# Reading a minibinder interface, variant by variant

The binder covers one face of a helix, and the loops beside it, on the taurine dehydrogenase small subunit. This surface mixes aromatic rings, prolines and alanines with polar and acidic side chains.

Target sequence: MADQNIVNEAFLDAFAEAWNRHDPDAILAMMTEDCAFLPATGPNADGARFEGQTDVRAAIETFFQNFPDASWNAPRHFIQGNRGVTEWLFKATGPNGKIETYGCDLFVFRDGKIAVKDSYRKNRVG

Starting minibinder, 66 residues: SDDDELDKEFEKIIKETVKEYFGEEALEKFSDEEIEKLKKFLKERLPDPSKAPKFTIFYLMQFFGK

The predicted pose of the binder on its target:
């Protein structure tokens, strides 16, 4: 029973696809009830932290409002137990121009879903 | 009405947040139409206006970011 709740690469491919479609319903369906989302940018040392389905949905929708052309390209997954990483190339058009930076998500999994999505991007200067 | 009161609270909090966090110049740059759009966006998604500062900051960091 517990083994049926282990995340695999196909799950993370579907998750990345949901983000690339800008589909909050699909994204939140793959996250736990008490999920946390930490976007790569924010006012705090951890960027920012949104917790629970309602707040995480609002944060994701805010992100898509700001970056309506956002894409996470060529995702590559690594999974070990209840932890994982997806690496990608992020492309978007922001208010201050185009963004093209490598980054990754650090995951915590629980019950076959994502409990934490902790995002990081390279600080591209110049 | 209750909707009018909630609407006024979201608007007040958004404007106070912009002014306090990003400064008066940022508030002047953020048009009434943009305030209205952000207000409607947050009101539809947040049951409690007390959460509006966090989401206002998150939204606007991309426009006034450092």
């Amino acid at each position: 029973m517990a083994d049926q709740n282990i995340v695999n690469e196909a799950f993370l491919d579907a998750f990345a696809e949901a983000w690339n479609r800008h589909d909050p319903d699909a994204i939140l369906a793959m996250m736990t009830e008490d999920c946390a989302f930490l976007p790569a940018t924010g006012p705090n040392a951890d960027g920012a932290r949104f917790e629970g389905q309602t707040d995480v949905r609002a944060a994701i929708e805010t992100f898509f409002q700001n970056f309506p052309d956002a894409s996470w390209n060529a995702p590559r997954h690594f999974i070990q137990g209840n932890r994982g990483v997806t690496e990608w190339l992020f492309k978007a058009t922001g208010p201050n121009g185009k963004i093209e930076t490598y980054g990754c998500d650090l995951f915590v999994f629980r019950d076959g879903k994502i409990a934490v999505k902790d995002s990081y991007r390279k600080n591209r200067v110049g | 009405s209750d909707d009018d009161e909630l609407d006024k609270e979201f608007e007040k909090i958004i404007k106070e947040t912009v002014k306090e966090y990003f400064g008066e110049e940022a508030l002047e740059k953020f048009s009434d139409e943009e305030i209205e759009k952000l207000k409607k966006f947050l009101k539809e998604r947040l049951p409690d206006p007390s959460k509006a500062p966090k989401f206002t900051i998150f939204y606007l960091m991309q426009f006034f970011g450092k």

All structures and outcomes here are computed rather than measured, and real binding may differ.

Most contacts come from the binder's fourth helix. Each variant is compared with the parent sequence, the best design so far, and its replacements carry forward only where stated. Residues belong to the binder unless marked as the target's.

## 1. F41→Q, F55→I

The predicted verdict on F41→Q with F55→I is strongly destabilizing for binding. In the parent, F41 of helix 3 lies against target E61, T62 and Q65, while F55 covers target F50, D55, A58 and A59. The variant cannot be placed reliably, perhaps because two broad rings are gone.

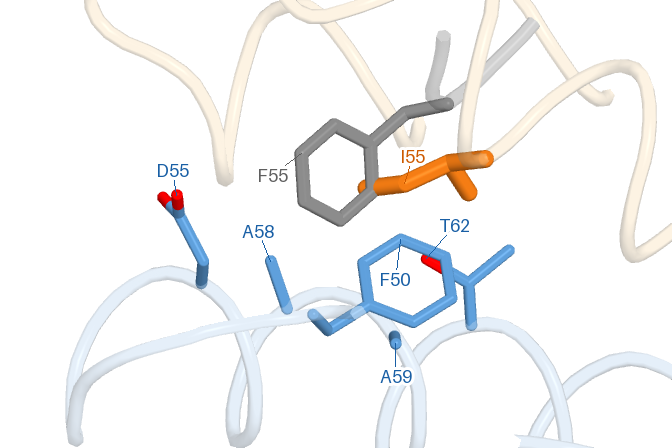
F55→I near target F50, D55 and A58, with the old side chain gray, the new one orange and target residues blue. Throughout, dashed lines are the polar contacts of just the one model drawn; the text counts only contacts that most of the models share.

## 2. K51→H, F58→L, Y59→L

Together, K51→H, F58→L and Y59→L greatly reduce predicted affinity. K51 forms a salt bridge with target D55, F58 nestles among target P39, F50, A59, T62 and F63, and Y59 meets target T62 and N66. No dependable complex emerges; mostly neutral histidine and smaller leucines may be poor substitutes.

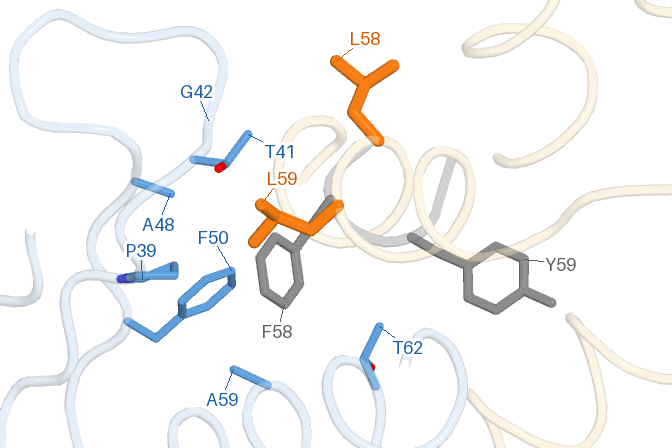
F58→L and Y59→L overlaid on the parent's pose, near target P39, F50 and T62.

## 3. R45→L, K54→V, Y59→S

The binder bearing R45→L, K54→V and Y59→S is expected to stick far worse than the parent. R45 pairs with target E61, while K54 lies on target F50 and hydrogen-bonds to the backbone of target R49. The new geometry is uncertain, but hydrocarbon side chains can make neither polar link.

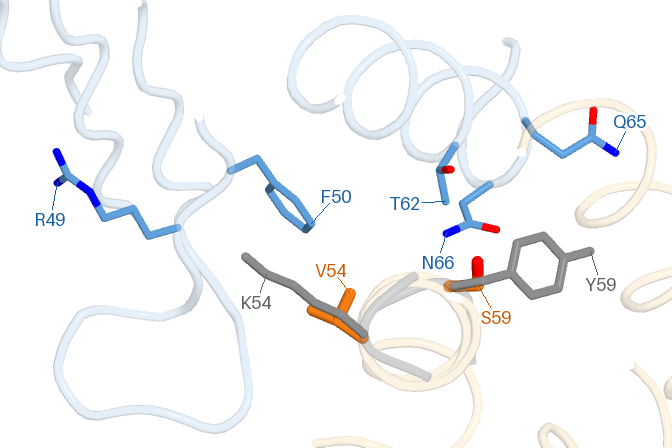
Y59→S and K54→V beside target R49, F50, T62 and N66.

## 4. Y21→V, F41→T, F58→V

Built into the parent sequence, Y21→V, F41→T and F58→V sharply loosen modelled binding. Y21 reaches from helix 1 to target P43. Short, branched side chains probably cannot span the space these rings fill, although no trustworthy structure shows which loss matters.

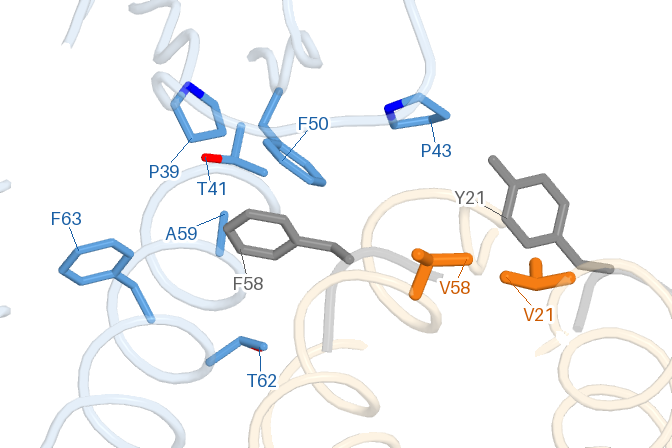
F58→V and Y21→V overlaid on the parent's pose, near target P39, P43 and F50.

## 5. K40→D, P49→A, F58→Y, F64→Y

Per the model, K40→D, P49→A, F58→Y and F64→Y probably impair recognition severely. Of these positions, only F58 steadily touches the target. Burying a hydroxyl in its largely nonpolar pocket could be costly, but the variant's placement is unresolved and the other replacements may contribute.

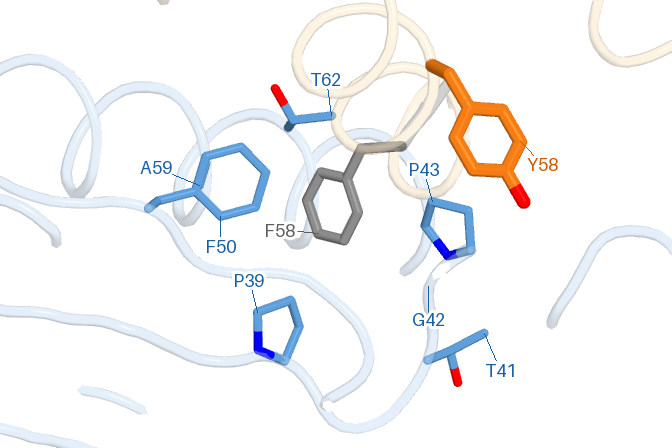
F58→Y overlaid on the parent's pose, among target P39, F50 and A59.

## 6. Y59→S, Q62→L

The change Y59→S with Q62→L is computed to be strongly destabilizing for binding. Q62 rests against target N66, F67 and P95. Serine may be too short to cover target T62 as Y59 does, though the new contacts cannot be established.

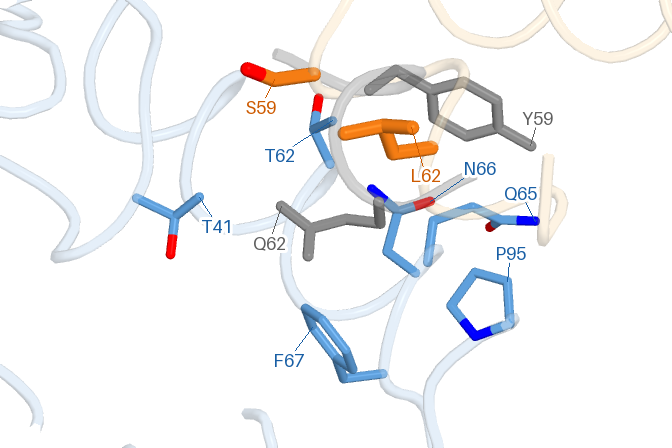
Q62→L and Y59→S overlaid on the parent's pose, near target T62, N66 and F67.

## 7. I13→L, K54→P, F63→Y

The I13→L, K54→P, F63→Y variant has much lower predicted affinity. I13 makes no lasting target contact, and binder F63 touches target P95. No clear binding mode appears. Proline is a plausible culprit, since it removes lysine's reach and can distort a helix.

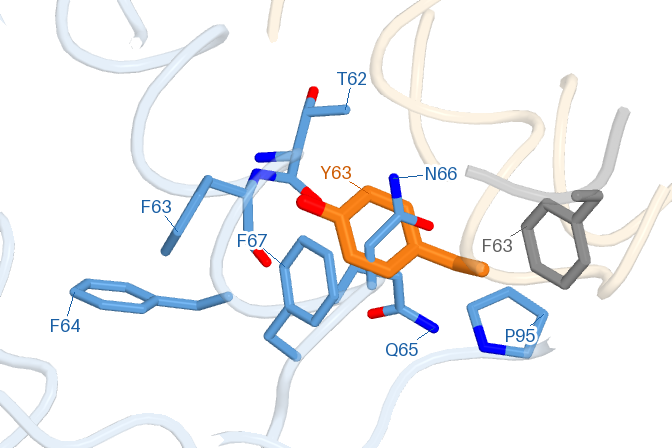
F63→Y overlaid on the parent's pose, near target N66, F67 and P95.

## 8. F41→Y, R45→N, K54→D, Y59→L

With F41→Y, R45→N, K54→D and Y59→L, the binder is predicted to hold far less well. Its position becomes uncertain. Asparagine cannot keep the salt bridge to target E61, and aspartate cannot donate lysine's hydrogen bond to target R49, so lost polar links may contribute.

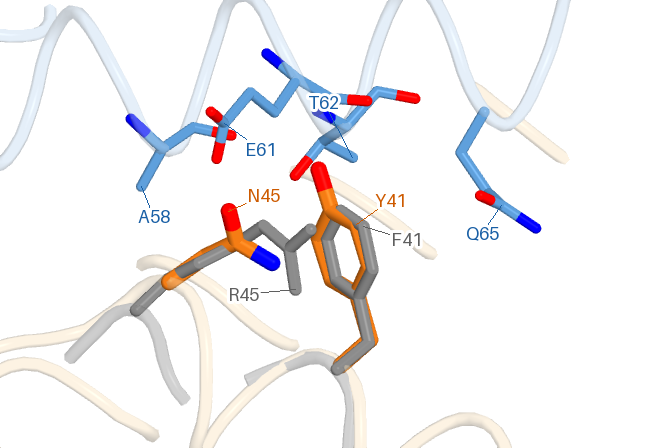
F41→Y and R45→N overlaid on the parent's pose, near target E61, T62 and Q65.

## 9. F41→Q, I57→F, F63→W

Introducing F41→Q, I57→F and F63→W greatly loosens computed binding. I57 and F63 lean on target P43 and P95, respectively. Larger rings might crowd these loops while glutamine weakens packing on the target helix, but there is no reliable arrangement to inspect.

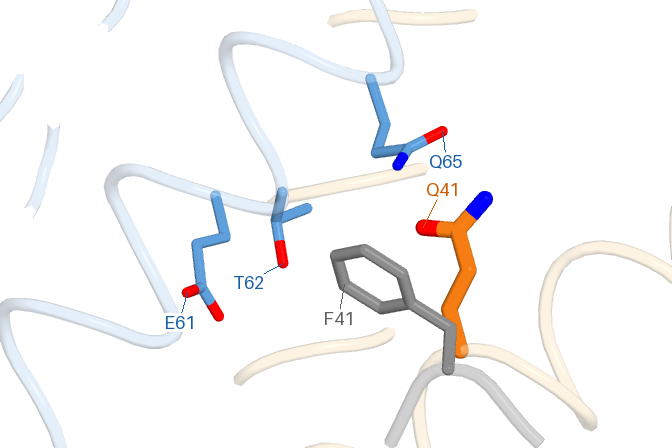
F41→Q beside target E61, T62 and Q65.

## 10. Y59→R, F63→I

The model suggests that Y59→R with F63→I badly impairs recognition. The rings lying on target T62, N66 and P95 are removed. Without a credible new complex, the contacts cannot explain the size of the loss.

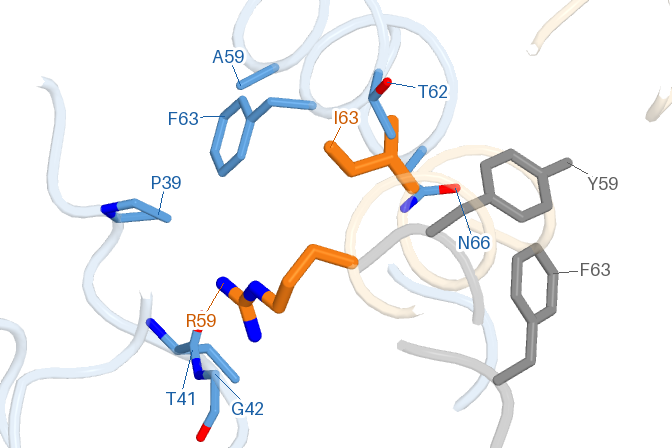
Y59→R and F63→I overlaid on the parent's pose, with target T62, F63 and N66.

## 11. F55→L, M61→Q

The predicted verdict on F55→L with M61→Q is stabilizing for binding. M61 merely rests on target G42, whereas Q61 hydrogen-bonds to both the backbone and side chain of target T41. L55 keeps target F50 and A58, trading target D55 and A59 for T62. Elsewhere, some packing on target D55 and N66 is lost.

The new hydrogen bonds plausibly outweigh those losses, though neither replacement is tested alone. Both enter the parent sequence.

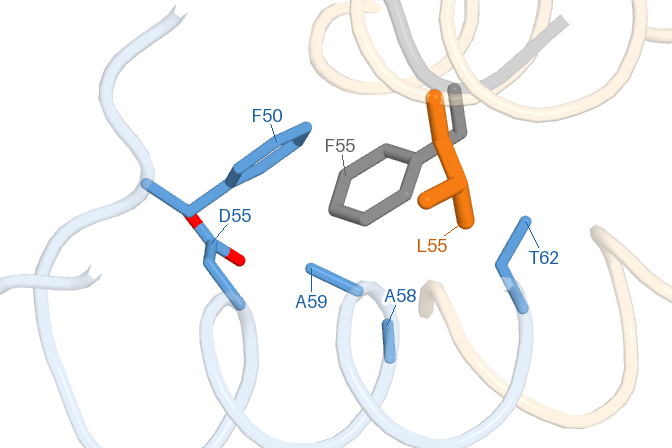
F55→L among target F50, D55, A58, A59 and T62.

## 12. E28→K, F30→M, F63→I

The E28→K, F30→M, F63→I variant enhances predicted affinity. Positions 28, in helix 2, and 30, in a loop, make no persistent target contact before or after. F63 now only grazes target P95, and I63 has no steady partner. The contacts do not explain the gain. All three replacements carry forward.

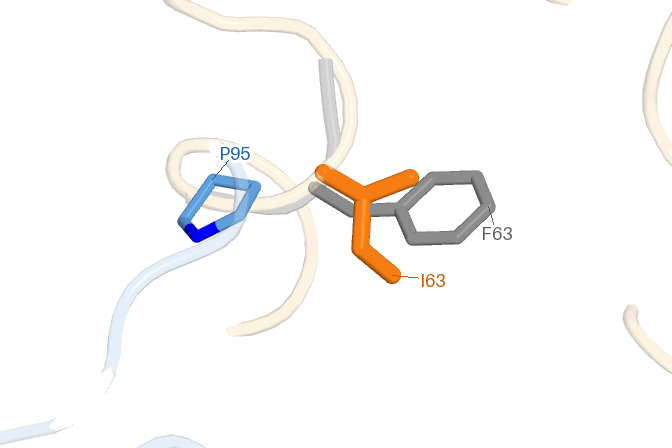
F63→I near target P95.

## 13. K51→E, Y59→L, Q62→F

The binder bearing K51→E, Y59→L and Q62→F is expected to stick far worse than its parent. Glutamate puts a like charge opposite target D55, and phenylalanine may crowd target N66 and F67. Both explanations are tentative, since the variant finds no convincing placement.

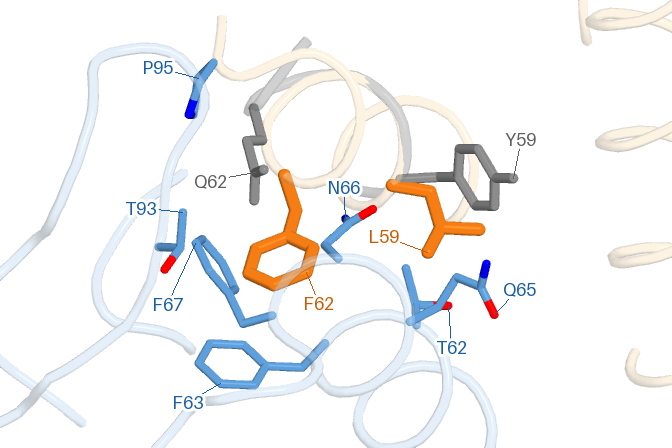
Q62→F and Y59→L overlaid on the parent's pose, near target N66, F67 and P95.

## 14. L55→F, T56→V, Y59→K, Q62→V

Built into the parent sequence, L55→F, T56→V, Y59→K and Q62→V tighten modelled binding. F55 regains target D55 and A59. K59 keeps tyrosine's packing on target T62 and backbone hydrogen bond to target N66, adding hydrogen bonds to target Q65 and N66. Lysine seems suited here because its long hydrocarbon stem ends in a donor.

V62 retains target N66 and F67, adds target P95 and makes a backbone hydrogen bond to target N96. Position 56 stays out of steady contact, while F41 and K51 gain packing on target E61 and D55, respectively. The four replacements share the credit and are all kept.

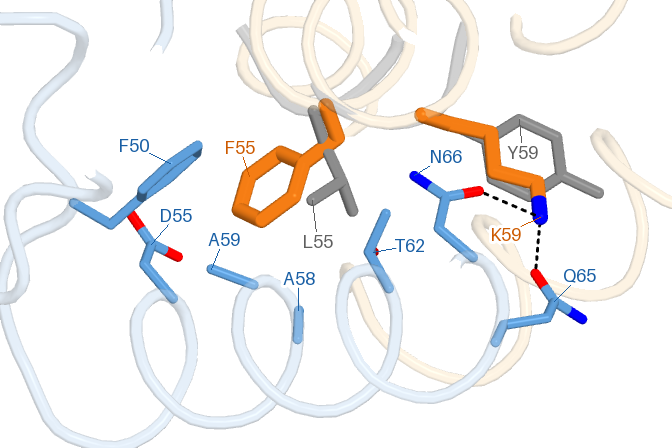
L55→F and Y59→K beside target F50, T62, Q65 and N66.

## 15. Y21→F, K59→F, Q61→I

Per the model, Y21→F, K59→F and Q61→I probably impair recognition greatly. The ring beside target P43 loses its hydroxyl, and the side chains bonding to target T41, Q65 and N66 become nonpolar. The complex is poorly defined, possibly because those polar groups lose their partners.

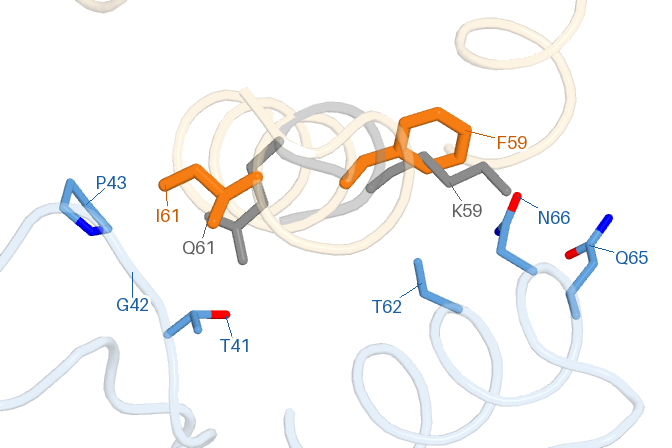
K59→F and Q61→I beside target T41, Q65 and N66.

## 16. F41→I, K54→H, F55→D, K59→Q

The change F41→I, K54→H, F55→D and K59→Q is computed to be strongly destabilizing for binding. Aspartate brings charge to a nonpolar patch beside acidic target D55, and both hydrogen-bonding lysines disappear. Either could explain why no dependable complex is found.

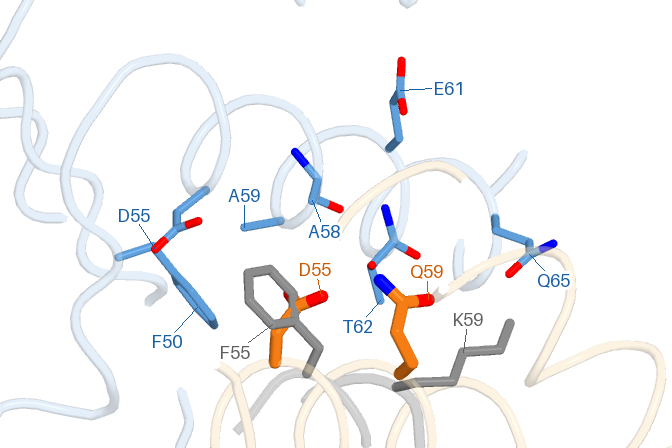
F55→D and K59→Q overlaid on the parent's pose, near target F50, D55 and Q65.

## 17. F41→Q, F55→Y, F58→L, Q61→L

Together, F41→Q, F55→Y, F58→L and Q61→L sharply reduce predicted affinity. The phenylalanines facing the target helix all change, and leucine cannot reproduce Q61's hydrogen bonds to target T41. The new contacts are unknown, and these effects cannot be separated.

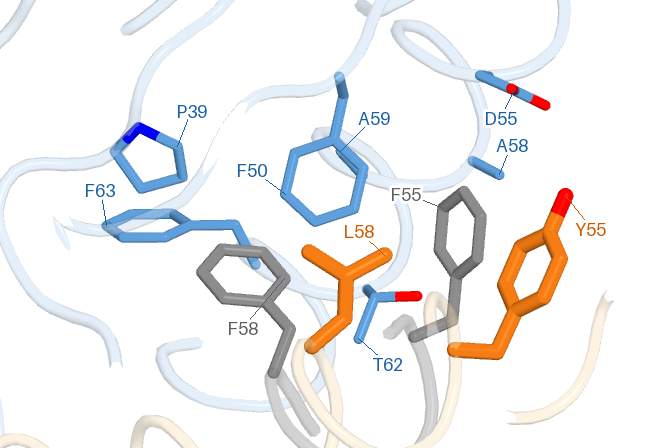
F58→L and F55→Y among target P39, F50, A59 and F63.

## 18. Q61→M, V62→Q

With Q61→M and V62→Q, both returns to starting residues, the binder is predicted to stick far worse than its parent. M61 lies on target G42 and P43 without bonding to target T41. Of V62's partners, Q62 keeps only target F67, and F58 loses a backbone hydrogen bond to target N66. This supports Q61 and V62 as a pair, without isolating either.

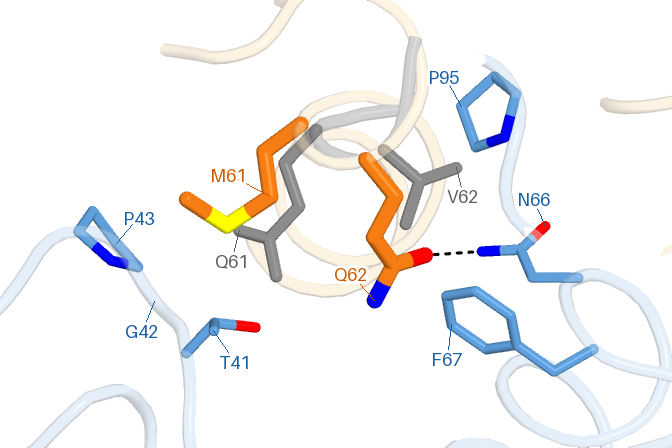
V62→Q and Q61→M beside target T41, G42, F67 and P95.

## What the target wants

The best design is variant 14, with far better predicted binding than the start.

Final sequence: SDDDELDKEFEKIIKETVKEYFGEEALKKMSDEEIEKLKKFLKERLPDPSKAPKFVIFKLQVIFGK

It carries E28→K, F30→M, T56→V, Y59→K, M61→Q, Q62→V and F63→I, and its interface is modelled with confidence.

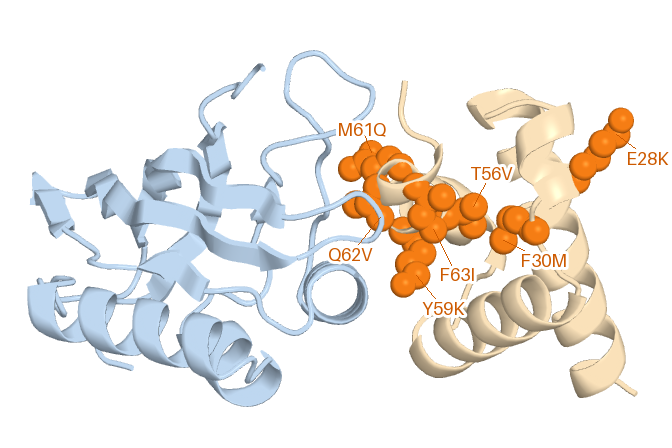
The final complex, with the target pale blue, the binder pale orange and side chains that differ from the start as orange spheres.

The predictions favor a nonpolar center: F58 in the pocket lined by target P39, F50 and F63, phenylalanine or leucine at 55, and F41 against the target helix. Y21 and I57 cover target P43, while compact V62 and I63 meet target P95.

Around that center, they favor matched polar groups: positive R45 and K51 opposite target E61 and D55, long donors at K54 and K59 for the target's R49 backbone and its Q65 and N66, and an amide at 61 for target T41.

They disfavor variants that shrink F58 or add a hydroxyl to it, put acids at 51, 54 or 55, or remove Q61's hydrogen bonds. Because every variant combines replacements, each single-position preference remains an inference.